# Fitting an antibody to the helices of a clostridial isomerase

A leucine sits on a helical face of ribose-5-phosphate isomerase from Clostridium, a greasy side chain in a neighbourhood full of glutamates, lysines and arginines. That face is our target site, and the binder is an antibody Fv, a pair of heavy and light variable domains.

The target sequence: MSLEDRYLKILHVICTYYGMSTDDLIKLLEERDNKYLLLLLLKKYKCMDQEKVKEVFNVKNKRTITNNVRRAEEKLLINRDFRKKFFEMEEDLLK

The starting design: VH: QVQLQESGPGLVKPSQTLSLTCSFSGFSPEQYIYIWGWIRQPSGKGLEWLAYIFQFGNRYYNPSLKSRLTISKDTSKNQVSLKITSVTAADTAVYFCARLGSSGTWYWGQGTLVTVSS VL: DIQMTQSTSSLSASVGDRVTITCRASQRVSGSIAWYQQKPGKAVKLLIYYTSDQESGVPSRFSGSGSGTDYTLTISSLQQEDFATYFCQQRSYKSITFGQGTKLEIK

In silico complex, binder last:
């Protein structure tokens, strides 16, 4: 599977988790938790293309992305519902 | 089934650095393991969380011990390590490694005793 | 950091008794409370997580409850193998802290 194919599959998984199409991705990413979930999946599966990530998250620099990944990991530690969502999405991705 | 095994020196002299290693097996490194930690228990006393490390390298240390602790991860060896510098008799304890499961529970190793003595 | 207090360090009971062990948080926690059992020289064994969820293979006589700052572990009918030390643990925010332990002894 190409890197682009994996990237698109990750976008598809997060959207279908909420019963939405990938056309709704920007709307989904208005919620902080969905930004965090996407960042964790992209980082784990080595799909962190900096230009695409900067565009999707509307950020200008790498430090903001790095800080959000750190905050997402912290939330994975402390929040049951967030952790459940992440592992369910990851399970769907690996099907 | 996931297995965690601590390995340590058994005996360390005061002022030296204590090095501990946790090896994990019985599953793919890519499956459901995002956070590892170290806990210790002095004889007849309570449990003290020392440090944890995240999949992507973020680290958190017990503030009372922060200056003496280093946690690290070697994914090629399926290992997590802890170093404690400048040890004293107060660092004598059973040391456990643990991992966070997807349910949010911690799964512990069997523990390894480290004694700090002249 | 959130501190967990087990006000009773030692508790005496007989086989067949209903035993309740308490744990108090220094501030409200989100219900991420776990209970562990430890026998001398043995590894720590998880009993209860998320306040009331029983770990697989744990006898049904163990149950947990609580909310806010006050949490309990209950053993409905004490068995001989249940004499051990019990620890509560919270995980909120970045901190992970344990209670001091309650030793359950035979009367």
């Amino acid at each position: 599977m190409s890197l682009e194919d994996r990237y698109l599959k990750i976008l598809h998984v997060i959207c279908t988790y909420y019963g939405m199409s990938t056309d709704d991705l920007i709307k989904l990413l208005e919620e902080r938790d969905n930004k965090y979930l996407l960042l964790l999946l992209l980082k784990k599966y080595k799909c962190m293309d900096q230009e695409k990530v900067k565009e999707v998250f509307n950020v200008k620099n790498k430090r903001t992305i790095t800080n959000n990944v750190r905050r997402a990991e912290e939330k994975l530690l402390i929040n049951r519902d967030f952790r459940k969502k992440f592992f369910e999405m990851e399970e769907d991705l690996l099907k | 089934q996931v297995q965690l095994q601590e390995s340590g020196p058994g005996l360390v002299k005061p002022s030296q650095t204590l090095s501990l290693t946790c090896s994990f097996s019985g599953f793919s490194p890519e499956q459901y393991i995002y956070i590892w930690g170290w806990i210790r228990q002095p004889s007849g006393k309570g449990l003290e969380w020392l440090a944890y490390i995240f999949q992507f390298g973020n680290r958190y240390y017990n503030p009372s011990l922060k200056s003496r602790l280093t946690i690290s991860k070697d994914t090629s060896k399926n290992q997590v390590s802890l170093k404690i510098t400048s040890v004293t008799a107060a660092d004598t304890a059973v040391y456990f490694c643990a991992r966070l499961g997807s349910s949010g529970t911690w799964y512990w190793g069997q523990g390894t005793l480290v004694t700090v003595s002249s | 950091d959130i501190q967990m207090t087990q006000s009773t360090s030692s508790l005496s009971a007989s086989v067949g008794d209903r035993v309740t062990i308490t744990c108090r948080a220094s501030q409200r926690v989100s219900g991420s409370i776990a209970w562990y059992q430890q026998k001398p020289g043995k590894a720590v064994k998880l009993l209860i997580y998320y306040t009331s969820d029983q770990e697989s293979g744990v006898p049904s006589r163990f149950s947990g409850s609580g909310s806010g700052t006050d949490y309990t572990l209950t053993i409905s009918s004490l068995q001989q193998e249940d004499f051990a030390t019990y620890f509560c643990q919270q995980r909120s925010y970045k901190s992970i802290t344990f209670g001091q332990g309650t030793k359950l002894e035979i009367k």

Every structure and binding effect here is predicted by computer, not measured. A script picks the substitutions, and each mutant is built on and compared with the baseline, the best design so far. Binder residues are marked heavy or light, and unmarked residues belong to the target. Numbering runs sequentially along each chain.

## 1. Heavy F56L

Does heavy F56L leave binding unchanged? No, predicted binding goes down. The substitution trades an aromatic ring in CDR-H2, the second heavy-chain binding loop, for a smaller, branched side chain. Neither the starting design nor this mutant can be placed reliably on the target, so contacts cannot explain the drop. The start remains the baseline.

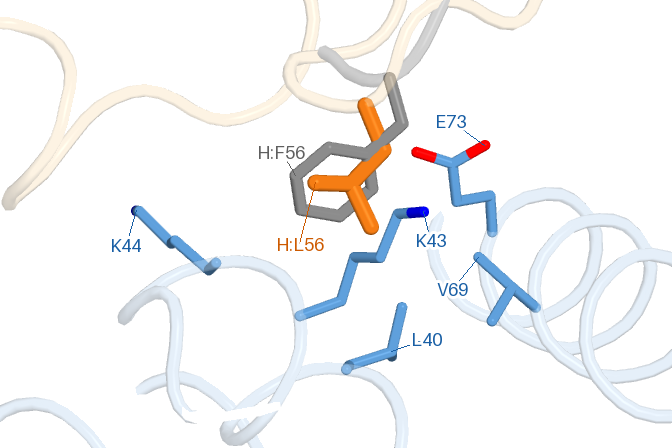
Heavy F56L, with the old side chain gray, the new one orange, and target residues L40, K43, K44, V69 and E73 blue. Here and below, any dashes link polar atoms that lie close in one sampled model; only those that persist from model to model count as bonds in the text.

## 2. Heavy Y34W, F56E and G101Q

Do heavy Y34W, F56E and G101Q favour or disfavour binding? They are predicted to disfavour it and are dropped. CDR-H1 gets a larger ring, CDR-H2 swaps a ring for a negative charge, and CDR-H3 loses a flexible glycine. The binding mode is still uncertain, and no single substitution can take the blame.

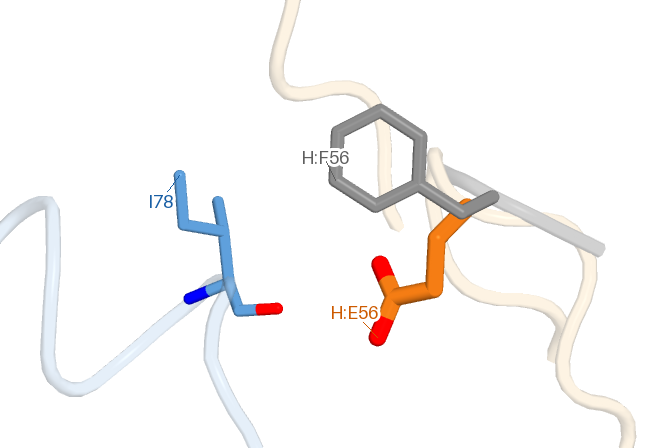
Heavy F56E near target I78, with the old binder laid onto the new pose.

## 3. Heavy F54N

Does heavy F54N improve or worsen binding? It worsens predicted binding, so the baseline stays. Another CDR-H2 phenylalanine gives way, this time to a small polar amide. Lost hydrophobic surface may be the reason, but there is no dependable interface in which to check.

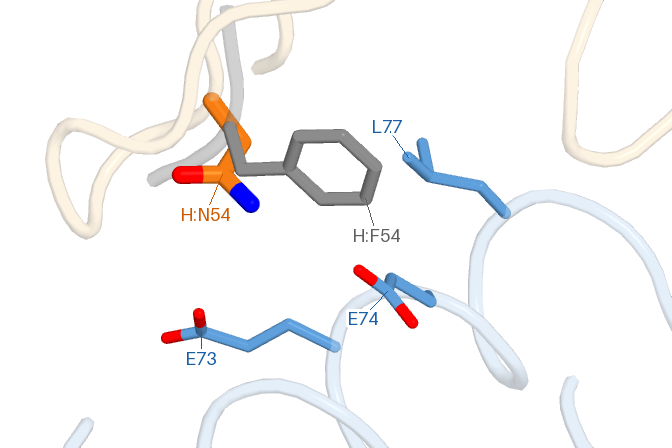
Heavy F54N beside target E73, E74 and L77.

## 4. Heavy Y60L

Would heavy Y60L strengthen the binder's grip? Yes, the predicted grip strengthens, and this mutant becomes the baseline. With leucine replacing tyrosine in CDR-H2, the antibody now has a well-defined position on the target.

Heavy L60 itself only grazes L77, which hardly explains the gain. Perhaps removing the larger ring lets its neighbours settle: heavy F54 now lies against E73, E74 and L77, while heavy F56 nestles among L40, K43, K44, V69 and E73.

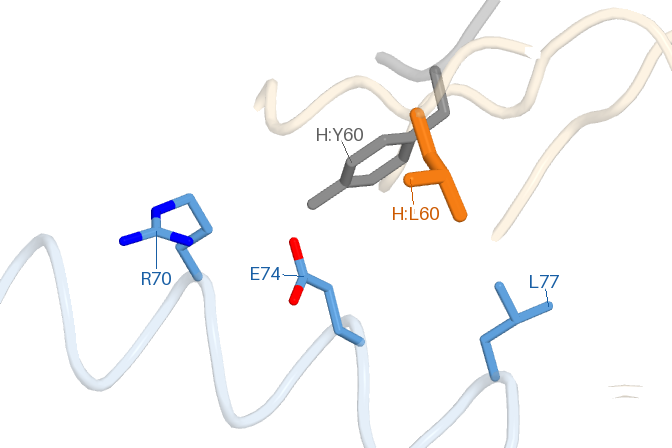
Heavy Y60L with target R70, E74 and L77.

## 5. Heavy F56Y and W106L, light Y93N

Do heavy F56Y, heavy W106L and light Y93N leave binding unchanged? No, predicted binding falls sharply, and the set is discarded. In the baseline, heavy F56 fills its niche by L40 and V69, heavy W106 in CDR-H3 leans on L77, and light Y93 in CDR-L3 brushes I78. The mutant has no clear placement. An added hydroxyl in the niche or thinner cover over L77 could each be costly, but their effects cannot be separated.

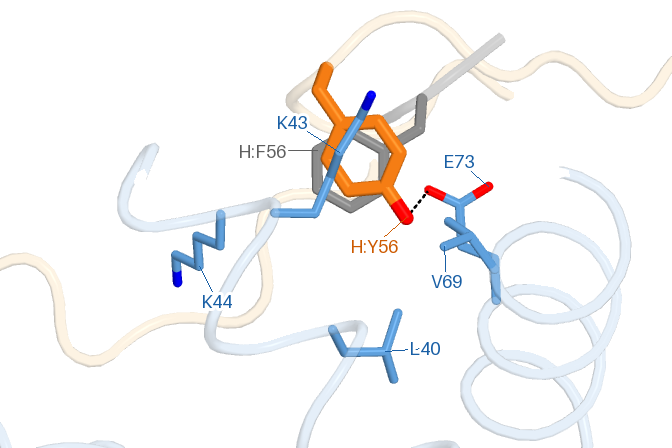
Heavy F56Y among target L40, K43, K44, V69 and E73.

## 6. Light D53Y

Is light D53Y favourable or unfavourable for binding? Neither, by the prediction, and it is not kept. Light D53 in CDR-L2 forms a salt bridge with R80, whereas tyrosine only skims that arginine. The bridge seems dispensable, as surface ion pairs often are when water competes for both charges.

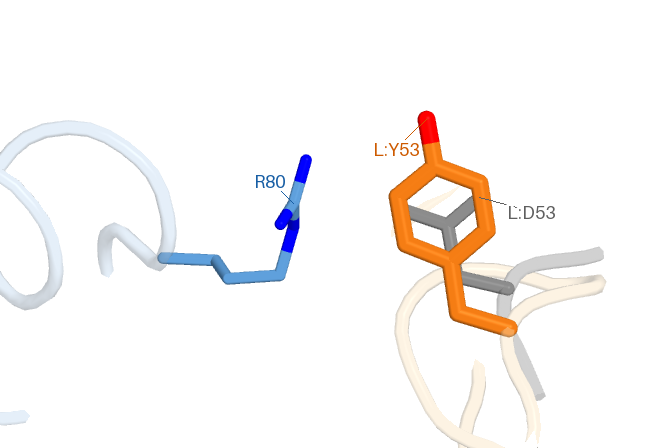
Light D53Y next to target R80.

## 7. Heavy I35F

Can we tell whether heavy I35F improves or worsens binding? It is predicted to worsen it greatly, so isoleucine stays. Heavy I35 in CDR-H1 rests against L77, and with phenylalanine there the complex becomes uncertain. Both side chains are hydrophobic, which suggests a problem of size or shape: the ring may simply not fit.

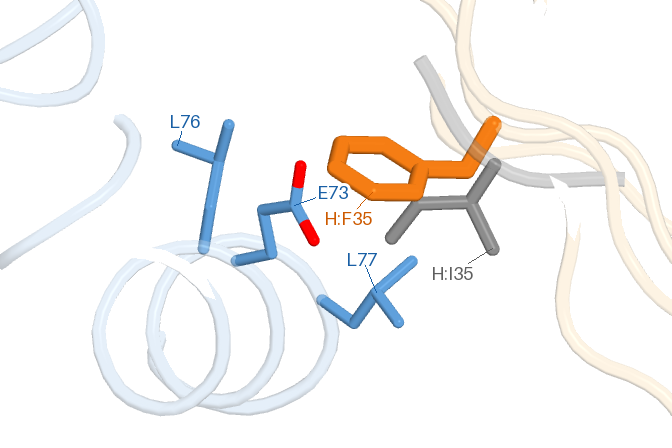
Heavy I35F with target E73, L76 and L77.

## 8. Heavy F54L

Would heavy F54L tighten the grip? No, the modelled grip weakens, and the baseline holds. Heavy F54 spreads across E73, E74 and L77, while the leucine mutant finds no dependable position. Asparagine also fares worse here in mutant 3, so a broad, flat ring probably offers something that greasiness alone does not.

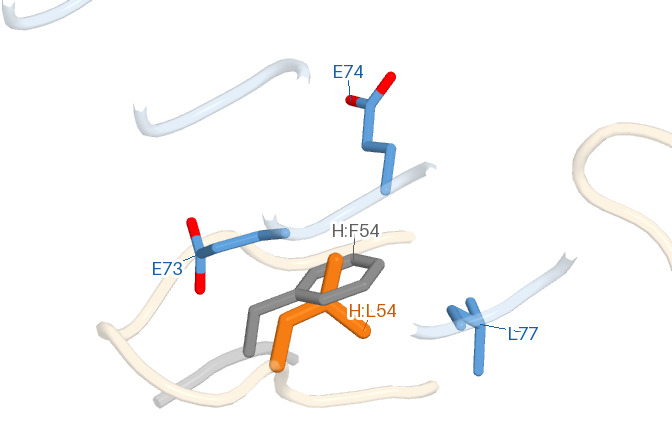
Heavy F54L beside target E73, E74 and L77.

## 9. Heavy F56N, light Y50W and R91E

Does binding stay the same with heavy F56N, light Y50W and light R91E? No, computed binding drops steeply, and none is retained. Beforehand, heavy F56 occupies its niche, light Y50 in CDR-L2 lies against R80, and light R91 in CDR-L3 hydrogen-bonds to the backbone of L77. Light R91 also sits near the like-charged R83, so reversing its charge might ease repulsion. If so, the benefit is swamped, for the mutant has no settled binding mode.

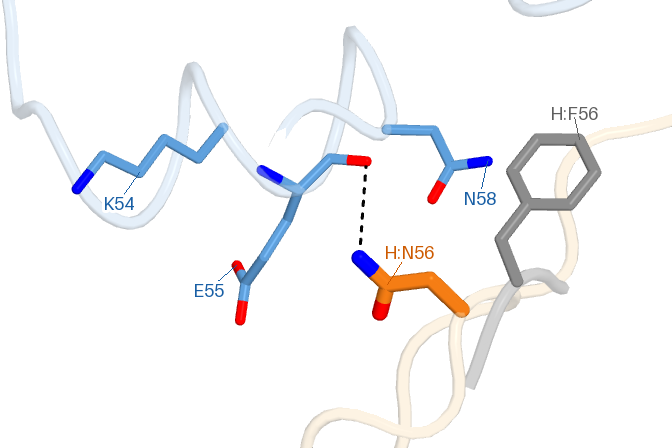
Heavy F56N with target K54, E55 and N58, the old binder overlaid on the new pose.

## 10. Heavy Y34I and F56W, light Y93R

Do heavy Y34I, heavy F56W and light Y93R favour or disfavour binding? They are predicted to do neither, and the baseline is unchanged. Heavy I34 keeps the tyrosine's packing with K44, L76, F86 and F87 but lacks its hydrogen bonds to K44 and E90. Heavy W56 fills much the same niche as phenylalanine, losing V69 while still hydrogen-bonding to E73. Light R93 gives up a faint contact with I78.

Nearby, heavy N58 shifts from R70 and E74 to E73, and heavy F54 leaves E74. The niche appears to accept a larger aromatic, although gains and losses may be cancelling.

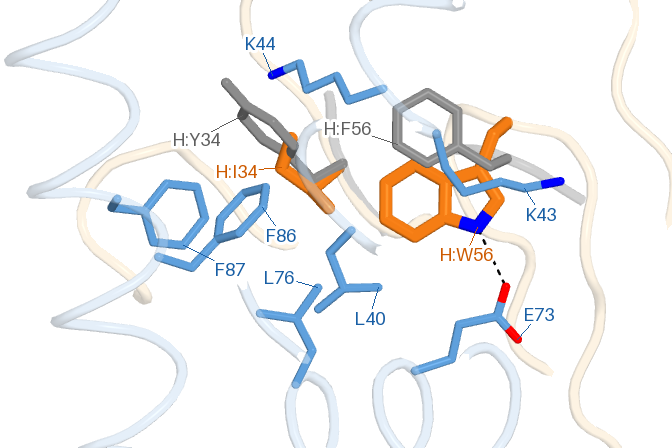
Heavy F56W and Y34I with target L40, K43, K44, E73, L76, F86 and F87, the old binder laid onto the new pose.

## 11. Heavy Y32D and S103I, light D53W

Is binding better or worse with heavy Y32D, heavy S103I and light D53W? Far worse in the prediction, so all are dropped. In the baseline, heavy Y32 in CDR-H1 rests on K44, heavy S103 in CDR-H3 has no lasting target contact, and light D53 pairs with R80. The mutant cannot be positioned reliably. Mutant 6 tolerates losing that salt bridge, so the cause probably lies in the tryptophan's bulk or the heavy-chain changes.

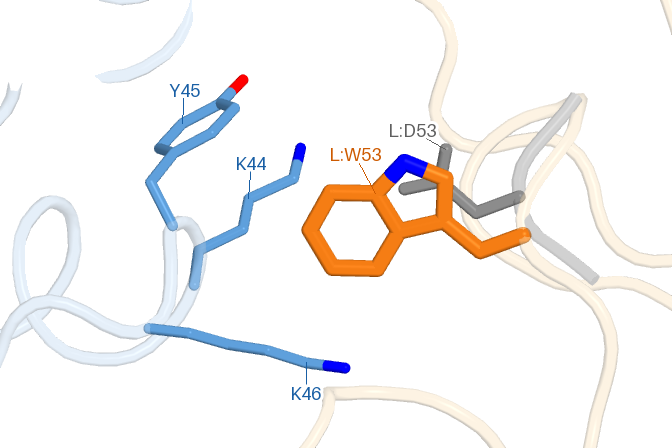
Light D53W with target K44, Y45 and K46, the old binder overlaid on the new pose.

## 12. Heavy I35Y and N58E, light R91L

Would heavy I35Y, heavy N58E and light R91L strengthen the grip? No, the predicted grip is much weaker, and the baseline stands. Heavy I35 and light R91 both engage L77, while heavy N58 in CDR-H2 meets R70 and hydrogen-bonds to E74. No clear arrangement survives the substitutions. A ring at heavy 35 echoes mutant 7, and a glutamate near E74 could be repelled, though neither effect is isolated here.

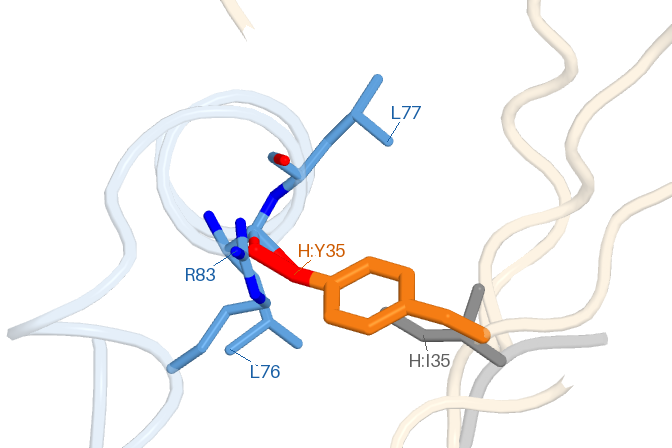
Heavy I35Y with target L76, L77 and R83, the old binder laid onto the new pose.

## 13. Heavy L100Q

Does heavy L100Q leave binding where it is? No, predicted binding goes down a long way, and leucine stays. Heavy L100 in CDR-H3 presses against R83, and with glutamine the antibody's placement becomes doubtful. Arginine carries its charge on a hydrocarbon stalk, so a nonpolar neighbour may suit it better here than a similarly sized amide.

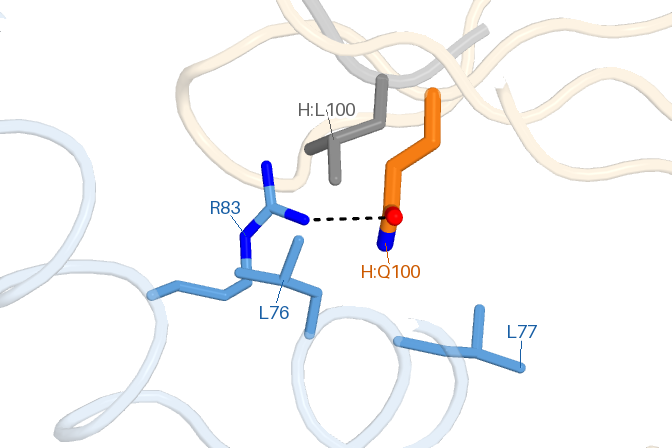
Heavy L100Q near target L76, L77 and R83.

## 14. Heavy Y32E

Does heavy Y32E help or hinder binding? Neither, as modelled, and it is not carried forward. The tyrosine's packing against K44 dwindles to a glancing contact, and no salt bridge appears despite the opposite charges. This baseline seems not to depend on a ring at heavy 32.

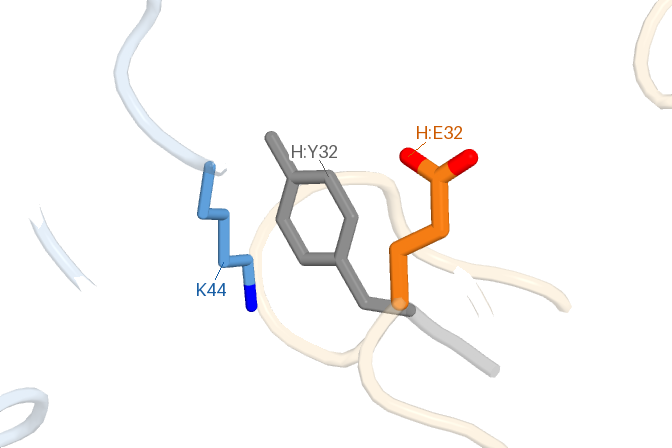
Heavy Y32E beside target K44.

## 15. Heavy P29L and I33Y, light S92L

Do heavy P29L, heavy I33Y and light S92L improve or worsen binding? They improve predicted binding greatly, and all three enter the baseline. Heavy I33 in CDR-H1 has no stable target contact, but heavy Y33 reaches L76, F86 and F87, lies along E73 and hydrogen-bonds to it, and bonds to E90 through its backbone. Tyrosine suits such a spot, with a ring for the hydrophobic patch and a hydroxyl for the acid beside it.

Heavy L29, in the same loop, gains a faint touch on K44, while light L92 in CDR-L3 loses one on I78. Heavy Y32 picks up L94 and heavy I35 picks up L76, as heavy Y34 releases K44 and L76. The contacts point to heavy Y33, but removing a proline may also reshape the loop, so the credit belongs to the set.

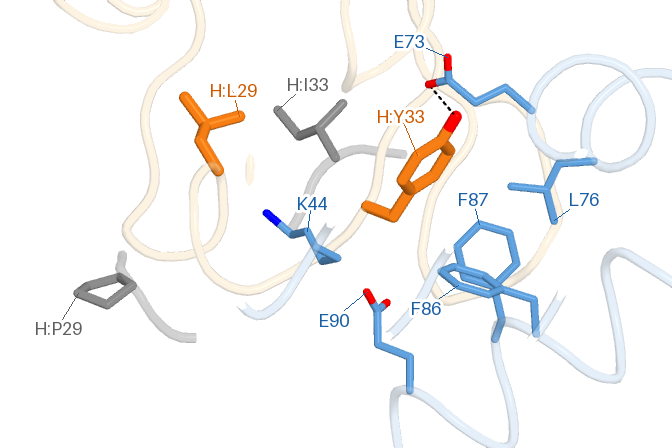
Heavy I33Y and P29L with target K44, E73, L76, F86, F87 and E90, the old binder overlaid on the new pose.

## 16. Heavy Y52I and F54R, light Y50W

Would heavy Y52I, heavy F54R and light Y50W give a firmer hold? No, the computed hold is far weaker, and they are discarded. In the baseline, heavy Y52 and heavy F54 in CDR-H2 both cover L77, and light Y50 meets R80. The mutant's position is unresolved. Arginine might seem a good partner for E73 and E74, but stripping rings from L77 plausibly costs more, and the tryptophan's share is unknown.

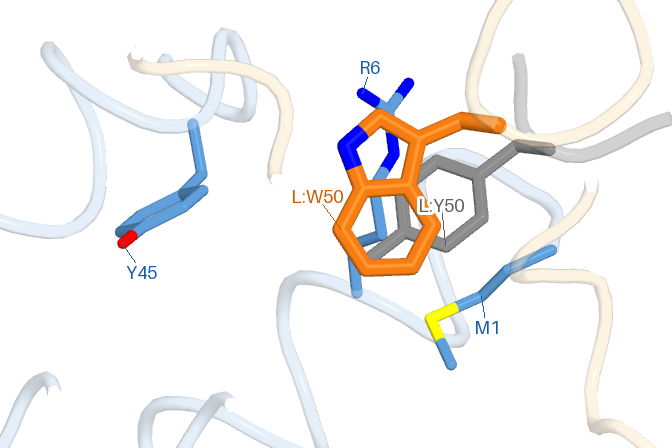
Light Y50W with target M1, R6 and Y45, the old binder laid onto the new pose.

## 17. Heavy Q55S

Does heavy Q55S leave binding unchanged? Yes, predicted binding is about the same, and glutamine stays. This CDR-H2 residue hydrogen-bonds to E73 through its backbone, which serine does too, probably explaining the tolerance. A backbone hydrogen bond from heavy E30 to K44 disappears without evident cost.

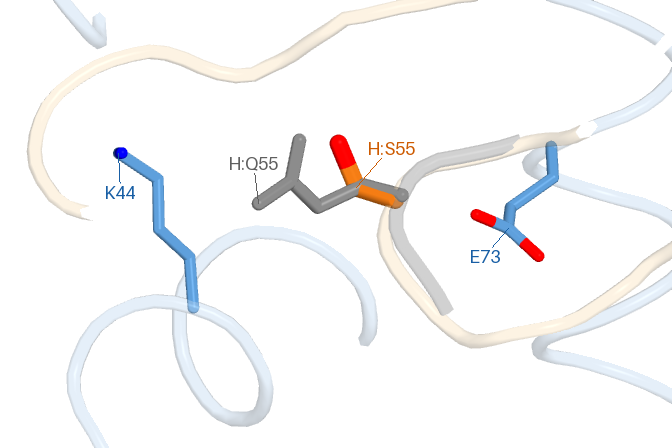
Heavy Q55S with target K44 and E73.

## 18. Heavy Y33R, light Y50G and Y93D

Do heavy Y33R, light Y50G and light Y93D favour or disfavour binding? They strongly disfavour it in the prediction and are not kept. Heavy R33 holds none of the tyrosine's contacts, light G50 lets go of R80, and light D93 merely brushes I78, as its predecessor does.

Heavy E30 and heavy Y32 also lose their holds on K44 and L94, respectively. Heavy Y34 moves against F87 and light Y49 against R80, apparently without making up the difference. The lost rings at heavy 33 and light 50 are likely causes, though neither is tested alone.

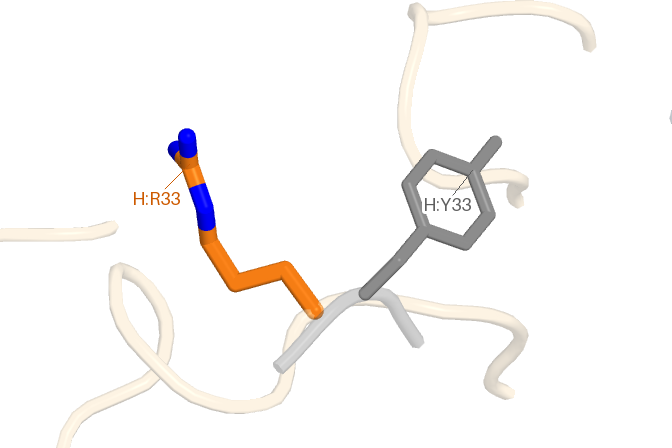
Heavy Y33R, with the old binder laid onto the new pose and no target residue near enough to draw.

## What this target wants from a binder

The best design is mutant 15, which carries heavy P29L, heavy I33Y, heavy Y60L and light S92L, and is predicted to bind far better than the start.

Its sequence: VH: QVQLQESGPGLVKPSQTLSLTCSFSGFSLEQYYYIWGWIRQPSGKGLEWLAYIFQFGNRLYNPSLKSRLTISKDTSKNQVSLKITSVTAADTAVYFCARLGSSGTWYWGQGTLVTVSS VL: DIQMTQSTSSLSASVGDRVTITCRASQRVSGSIAWYQQKPGKAVKLLIYYTSDQESGVPSRFSGSGSGTDYTLTISSLQQEDFATYFCQQRLYKSITFGQGTKLEIK

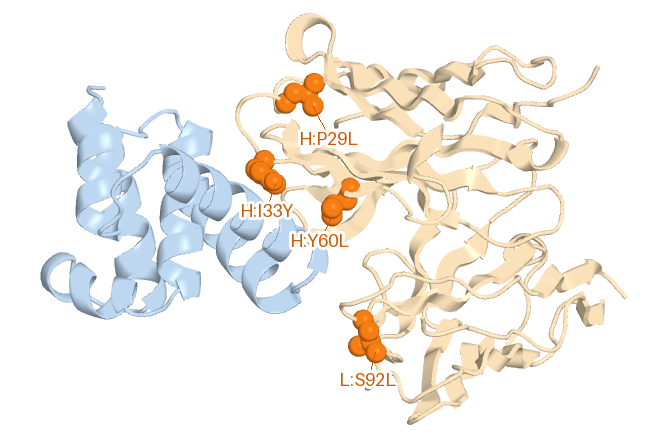
The whole final complex, with the target pale blue, the binder pale orange and the side chains that differ from the start as orange spheres.

The predictions favour aromatic and aliphatic side chains, mostly from the heavy chain, even on this highly charged face. L77 is the hub, surrounded by heavy I35, Y52, F54 and W106. Heavy 56 suits phenylalanine, or perhaps tryptophan, against L40, K43 and K44. Tyrosine at heavy 33, introduced alongside heavy L29 and light L92, links the L76, F86 and F87 patch to E73. Leucine is favoured at heavy 100, against R83, and at heavy 60, which ends up against E74, while light Y50 covers R80.

There appears to be more freedom at heavy 55, which binds through its backbone, and, on the earlier baseline, at heavy 32 and light 53. The predictions argue against a ring at heavy 35, smaller side chains at heavy 54 or 56, and a polar amide at heavy 100. No mutant that introduces a charged residue improves predicted binding, so well-fitted packing looks the better place to begin.